# Shaping an antibody against GlcT

The target was the PRD domain of protein GlcT from Staphylococcus aureus.

Target sequence: IADDNVLQVIIDSLNFISNTAMNVDSKQLVVSLTDHIIFAYKRLKQNQVISNPFVMETMQLYSDAYHIAKQVIDQLNAALDVHFPEDEIGFIALHIASNTEDLSM

Starting Fv, its heavy (HC) and light (LC) chains each numbered sequentially: VH: QVQLVQSGAEVKKPGASVKVSCKASGYINIYNLINWVRQAPRQGLEWMGMIGILFPISRYAQKFKDRVTMTRDTSTSTVYMELSSLRSEDTAVYYCARTDMQGRGGAFDYWGQGTLVTVSS VL: DIVMTQTPLSLSVTPGQPASISCRSSESLLDSNGNNFLYWYLHKPGQPPQLLIYLASNRFSGVPDRFSGSGSGTDFTLKISRVEAEDVGVYYCMQFKDNTYTFGGGTKVEIK

This is the structural model for those sequences.
């Protein structure tokens, strides 16, 4: 269970992205990203290994989603005083692309 | 729990192509990749490539990159491996195996049952 | 490609005795965070391969604690503290450094 402060920061970051960077109904995106970011924060605090082999391809194929994902990560890093790895930018970009591109989940 | 179910055995002539399917069921999300691994008779395991189940990014082993194509059908959570210009050396059991990008650093945790492809010379 | 070399090629073990399998990579599998991208699989007759050890030393869920992995960099070992009949099969190491996979040649373990 996430700290209420951490949860609120995550929600604020996603609402910002929903309101400023995307033109789709983002309720499903907010739910899926909230779950992902909560686990990503736990992984970071526990020094758990992640492996996203497709970060570069994701940036190249889904550059708009990648840029938005980087904005989310930068905001989270500042607000939570952490440093998420680039692998997490790739994961967030895939989540965004799945709700703004014809990838469907 | 994830289950991987592959298509049935195939017999092909040299020069033909084969397309093997791998349907993923159970809890599937955007972090899942499918790998293809083969084993020729009396040989070891050989990785051929990987592809996302829910996104169209792939990577092929250098040995196969000119002959292999991996595709997917997101609506059925199915991936396909097509190997062209078949030779007798391509006779093998072909496995699909899952990676979860969020955990275990790239391990193959769930495997399909295998598909025997026989290339008769 | 990173070449993975396993020794021995085969191993005949009396039940209850230990077994040790070596895997050597042509390049270090250690990343900057201290993780070794090395995995062990068992391929039993009539079954697909199954994961035993991930990231050099972590047992996968359901794997008995008689299996242990160790090593770092280029040299890795799988140990079976007491070999049982169900452990028969071919053992493979695998690497995932630099986002491609290669397998070792395999070590056949038999009961004798």

Every structure and binding outcome here was predicted by computer, not measured.

## Around target H36, P53 and L103

The first candidate, HC Y31L, was a slightly poorer predicted binder than its parent, the best design so far. The tyrosine had hydrogen-bonded to target H36 and H95 and rested against both, as well as F91. Leucine kept only the F91 contact, suggesting that the tyrosine's reach and hydroxyl suited the histidines. The starting design remained the parent.

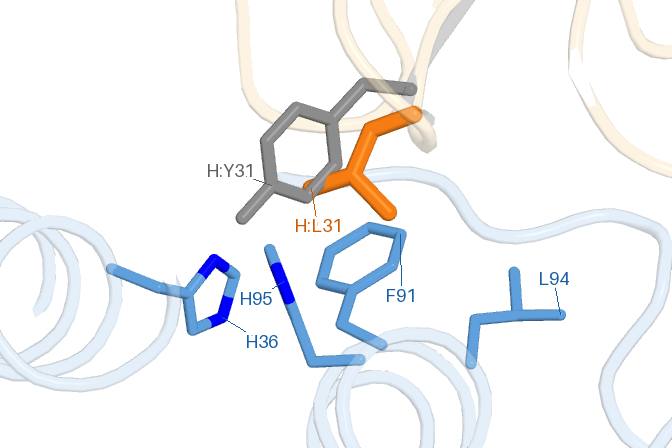
HC Y31L beside target H36, F91, L94 and H95, with the old side chain gray, the new one orange and target residues blue. These views use one predicted model apiece and draw its polar contacts as dashes; the description keeps to bonds found in a majority of the models.

HC L54G left predicted binding about the same. Leucine had only grazed target L103, and glycine did likewise, so there was apparently little to lose.

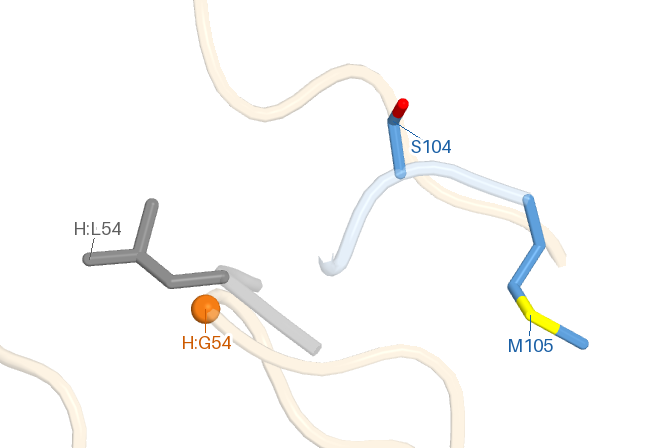
HC L54G near target S104 and M105.

LC F96W brought neither a predicted gain nor a loss. The larger ring kept target P53 and added S51, while elsewhere HC I57 let go of target L61. Extra contact here did not amount to an advantage.

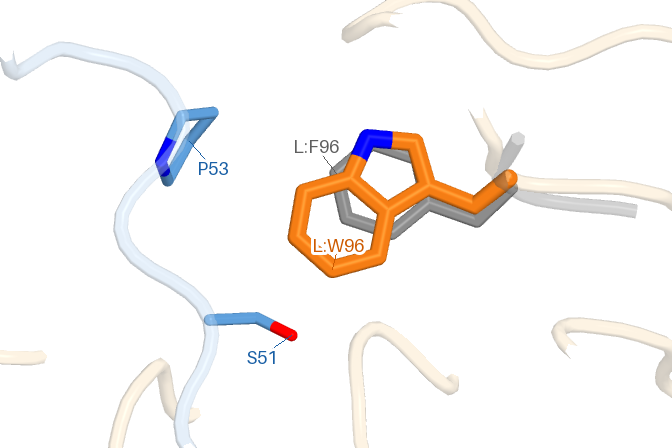
LC F96W with target S51 and P53.

HC L54Y was predicted to bind much like the parent. Tyrosine replaced the faint touch on target L103 with no consistent contact. With both glycine and tyrosine tolerated, this position seemed to contribute little.

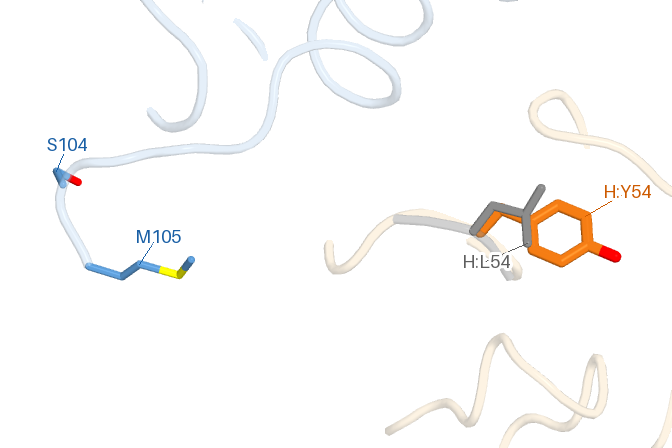
HC L54Y near target S104 and M105.

## Target F54 and the neighbouring helices

HC I57D+R59Y produced a large predicted loss. The isoleucine had lain against target F54, E57, T58 and L61. The arginine had formed a salt bridge with target E57, hydrogen-bonded to the P53 backbone and touched F54. Afterwards, the model could not place the antibody reliably. Removing a positive charge and adding a negative one beside a glutamate was plausibly unfavorable, as was losing hydrophobic contact, but neither substitution was tested alone.

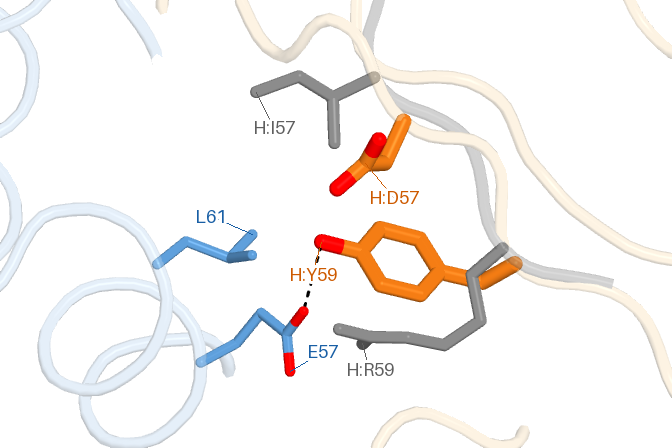
HC I57D+R59Y with target E57 and L61, the old binder superimposed on the new pose.

HC L33A was probably a poorer predicted binder. Leucine had spanned target P53 and F54, whereas alanine reached only F54. Thinner coverage of this nonpolar pair may have mattered, although other contacts also rearranged.

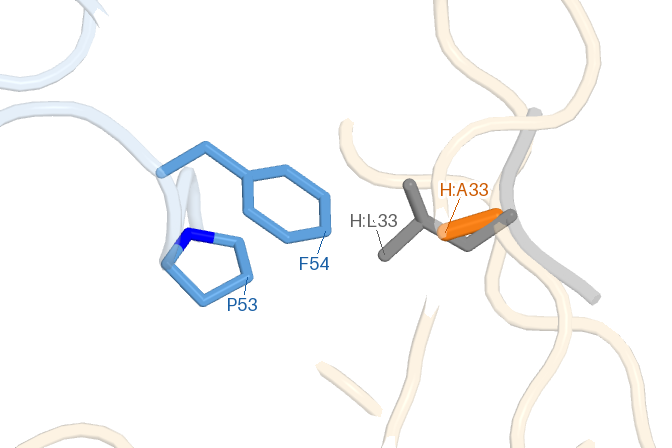
HC L33A with target P53 and F54.

HC I30F + LC N99I was less likely to bind, by the model. Phenylalanine extended the contact from target L94 to H95 and S98, while the new LC isoleucine lost the asparagine's contact with target P53. Either substitution could have been responsible.

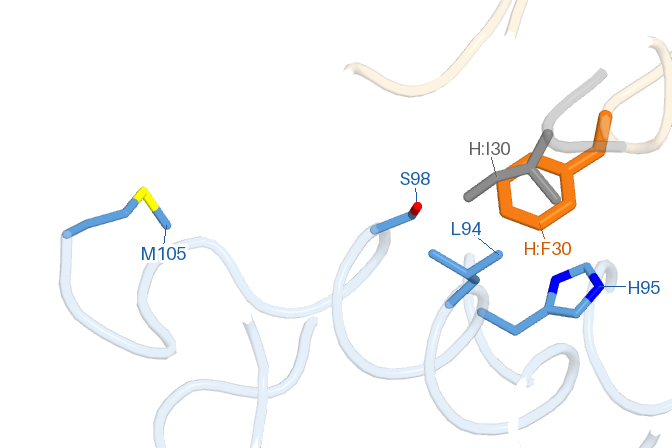
HC I30F with target L94, H95, S98 and M105.

## The target strand from V49 to N52

HC M101Y + LC F37L made no real difference to predicted binding. Methionine had touched target N52, P53 and F91, with a backbone-to-backbone hydrogen bond to S51. In a shifted pose, tyrosine met only target P53 and F54, and LC position 37 lost target V49. New contacts from HC I30 and Y31 may have compensated.

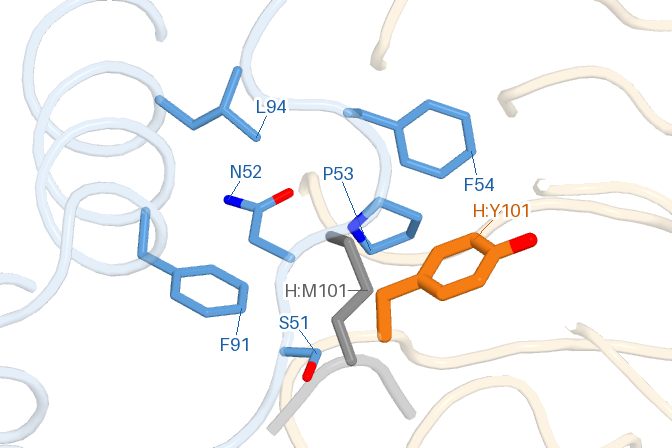
HC M101Y with target S51, N52, P53, F54 and F91.

With LC F37Q, predicted binding again held level. The ring's contact with target V49 gave way to a faint brush with S51, and LC N33 gained a hydrogen bond to target D87. An aromatic side chain seemed dispensable here.

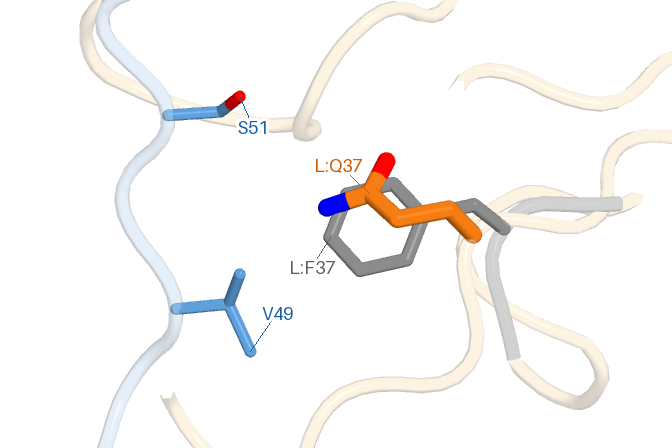
LC F37Q with target V49 and S51.

HC G106Y was about as likely to bind as the parent, by the model. Where glycine had scarcely reached target S51, tyrosine hydrogen-bonded to its backbone and leaned on P53. However, the pose moved and HC L33 and M50 both lost target P53, perhaps cancelling any benefit. The parent was still the starting design.

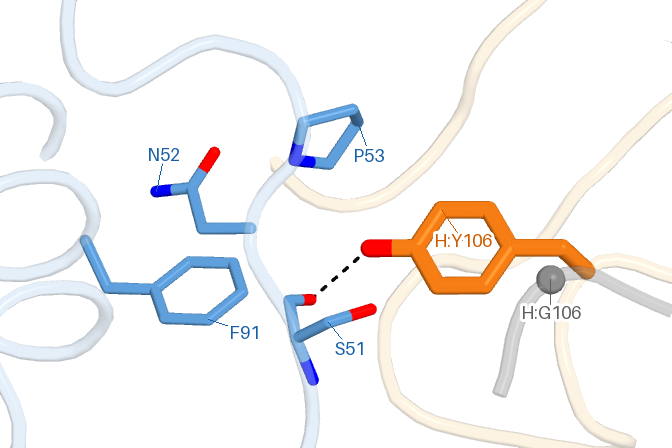
HC G106Y with target S51, N52, P53 and F91.

## The heavy-chain loops

HC G52L+S58A gave a slight predicted gain and became the parent. Leucine reached target F54 from a position that had lacked any stable contact, while alanine, like serine, only skimmed that ring. HC F55 left target F54 and gained Y62 and S98. The loop may have fitted better overall, but neither substitution could take the credit alone.

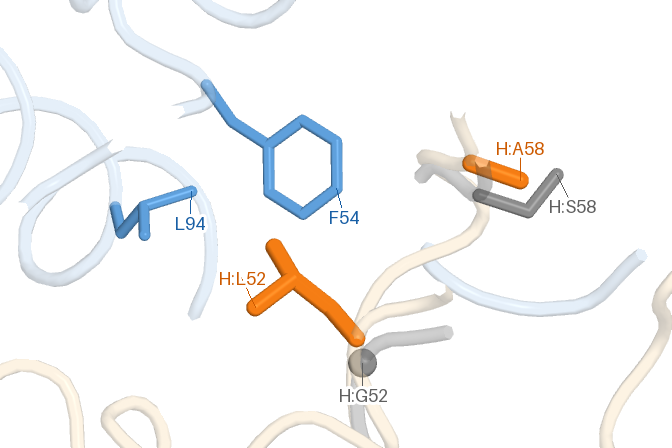
HC G52L+S58A with target F54 and L94.

On that parent, HC G103L was predicted to bind better, and it too was carried forward. Glycine had grazed target V49, yet leucine made no lasting contact with the target. The contacts did not explain this gain.

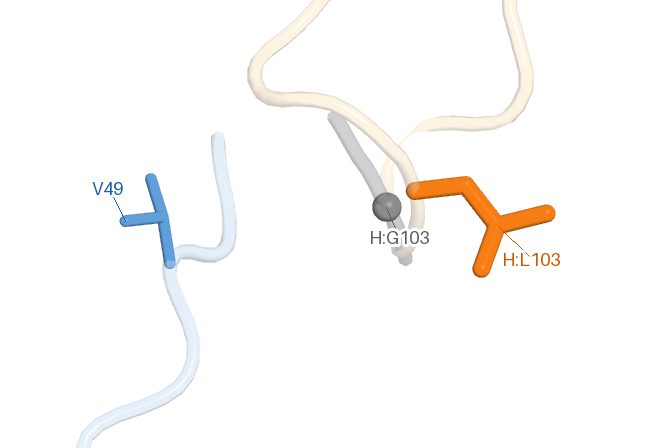
HC G103L near target V49.

HC F55I+A58K left the prediction essentially unchanged. Isoleucine retained target Y62, L94 and L103 but lost S98, so a smaller hydrophobic side chain seemed adequate in this pairing. Lysine kept alanine's marginal touch on target F54 and brushed E57 without forming a salt bridge.

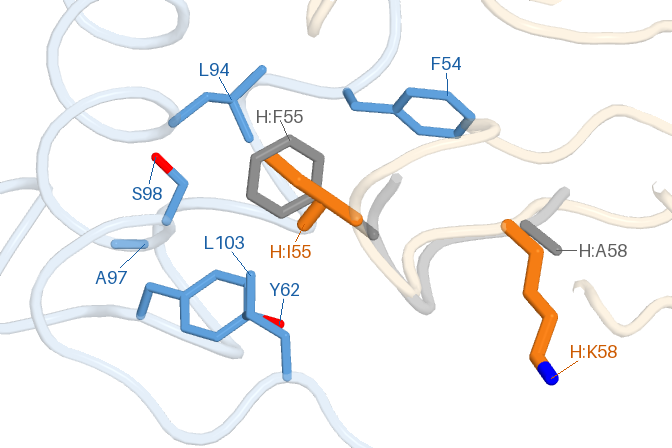
HC F55I+A58K with target F54, Y62, L94, S98 and L103.

HC Q102Y was a comparable predicted binder to the parent. Glutamine had hydrogen-bonded to target R43. Tyrosine bonded to target R43 and E88 and nestled against H36, R43, I50 and F91. Why this richer network brought no advantage was not evident, and the substitution was not kept.

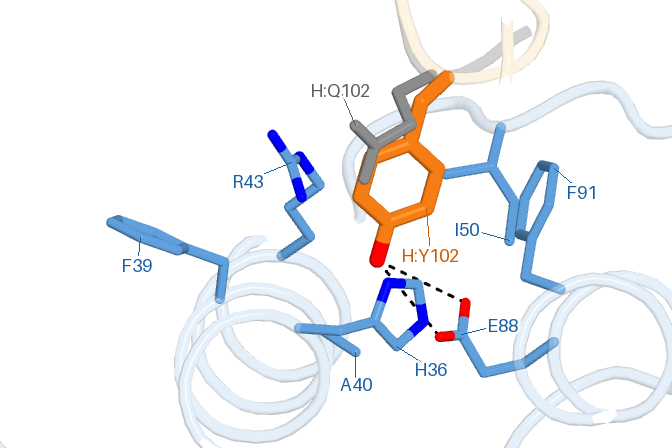
HC Q102Y with target H36, R43, I50, E88 and F91.

HC L33A, tried again on the current parent, was neutral for predicted binding. Here leucine touched only target F54, which alanine hardly reached. In the starting design it had also covered target P53, which may be why shortening it had probably been costly there.

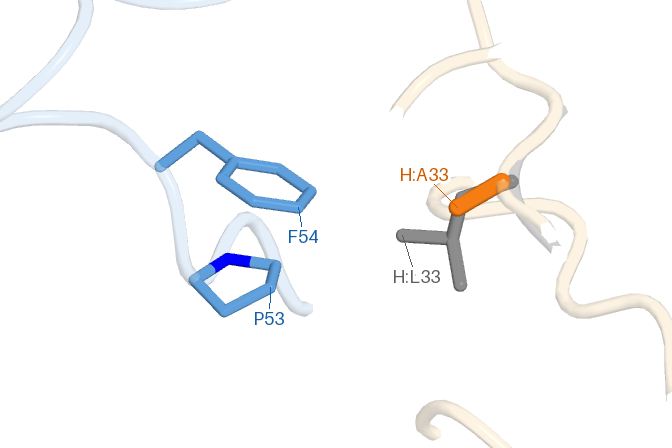
HC L33A beside target P53 and F54.

HC G106M delivered a predicted gain and became the parent. Methionine turned glycine's glancing touch on target S51 into close contact with S51 and P53. Meanwhile, HC M101 lost its backbone bond to target S51 and its contact with N52, and LC F96 left target P53. A flexible nonpolar chain may have fitted more easily than the rigid tyrosine tried earlier, although the parents differed.

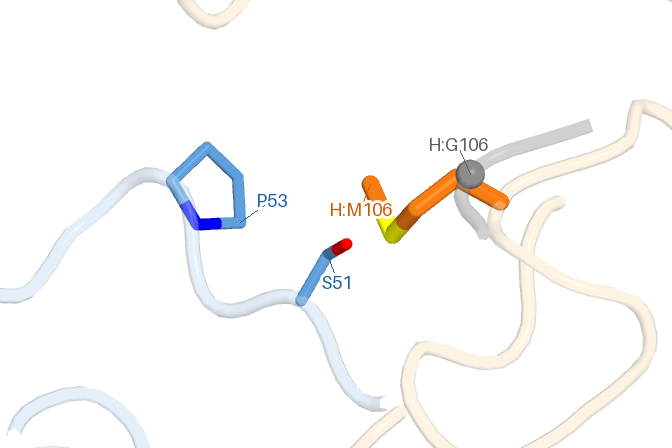
HC G106M with target S51 and P53.

HC L52Q+A58T was predicted to bind worse. Glutamine still lay against target F54, and threonine, much like alanine, only skimmed that residue, now brushing E57 too. HC F55 lost target S98, HC P56 lost target L61, and LC N35 lost target V49. A polar amide beside the ring or a branched threonine might have disturbed the fit, but their effects could not be separated.

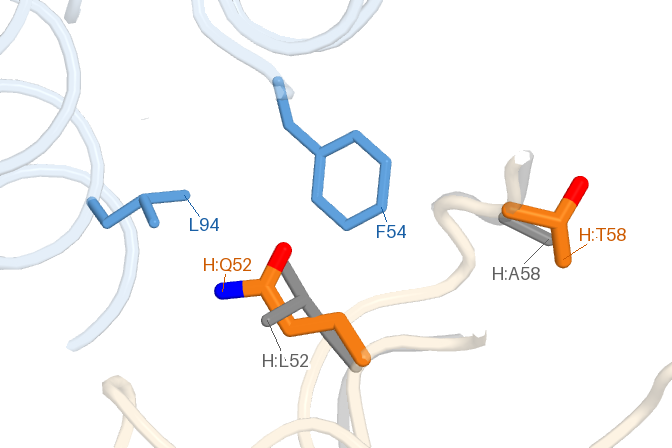
HC L52Q+A58T with target F54 and L94.

HC M101H was a far poorer predicted binder. Methionine had contacted target P53, F54 and F91. Histidine kept the proline and F91 but lost target F54, as did HC L33. This nonpolar cluster plausibly suited methionine better than a compact, polar ring. Tyrosine had reached target F54 and been tolerated, though on another parent and with a second substitution.

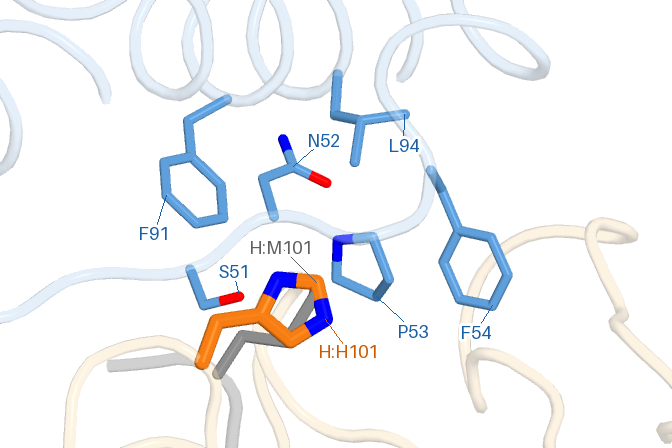
HC M101H with target N52, P53, F54 and F91.

HC L52A was predicted to bind about as well as the parent, which was retained. The position lost its contact with target F54, and HC Q102 lost its bond to target R43. Leucine's bulk therefore seemed unnecessary in this background, a reason for caution in crediting it with the earlier gain.

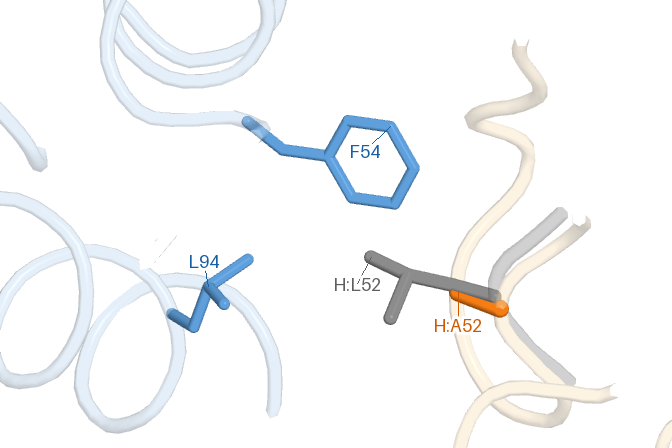
HC L52A with target F54 and L94.

## The whole interface

The best design overall carried HC G52L+S58A+G103L+G106M. It was predicted to bind far better than the start, with a confidently modelled interface.

Final sequence: VH: QVQLVQSGAEVKKPGASVKVSCKASGYINIYNLINWVRQAPRQGLEWMGMILILFPIARYAQKFKDRVTMTRDTSTSTVYMELSSLRSEDTAVYYCARTDMQLRGMAFDYWGQGTLVTVSS VL: DIVMTQTPLSLSVTPGQPASISCRSSESLLDSNGNNFLYWYLHKPGQPPQLLIYLASNRFSGVPDRFSGSGSGTDFTLKISRVEAEDVGVYYCMQFKDNTYTFGGGTKVEIK

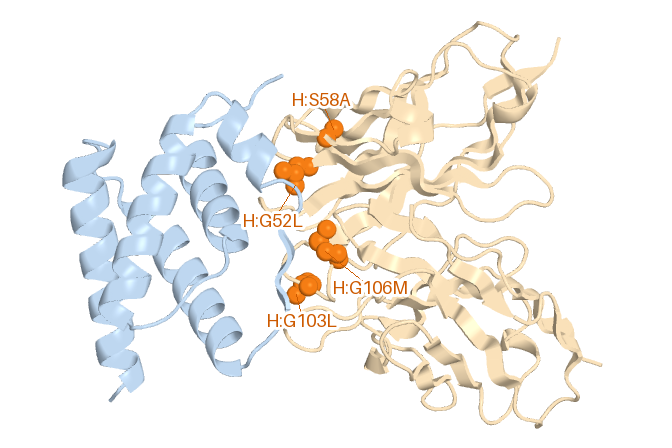
The final complex, with the target pale blue, the binder pale orange and side chains that differ from the start as orange spheres.

What did the predictions favor? Chiefly, they favored nonpolar coverage of target P53, F54 and F91, with flexible methionines at HC 101 and 106. They also favored keeping hydrophobic HC I57 together with positive HC R59 beside target E57 and, more mildly, a hydrogen-bonding tyrosine at HC 31 facing target H36 and H95. Leucine at HC 103 helped for reasons the contacts did not reveal, and either leucine or alanine served at HC 52.

The choices to avoid were histidine at HC 101 and the pair that put an acid at HC 57 while removing HC R59, followed by HC L52Q+A58T and HC I30F + LC N99I. HC 54, HC 102, LC 37 and LC 96 tolerated the substitutions tried, and simply adding contacts did not reliably make a better predicted binder.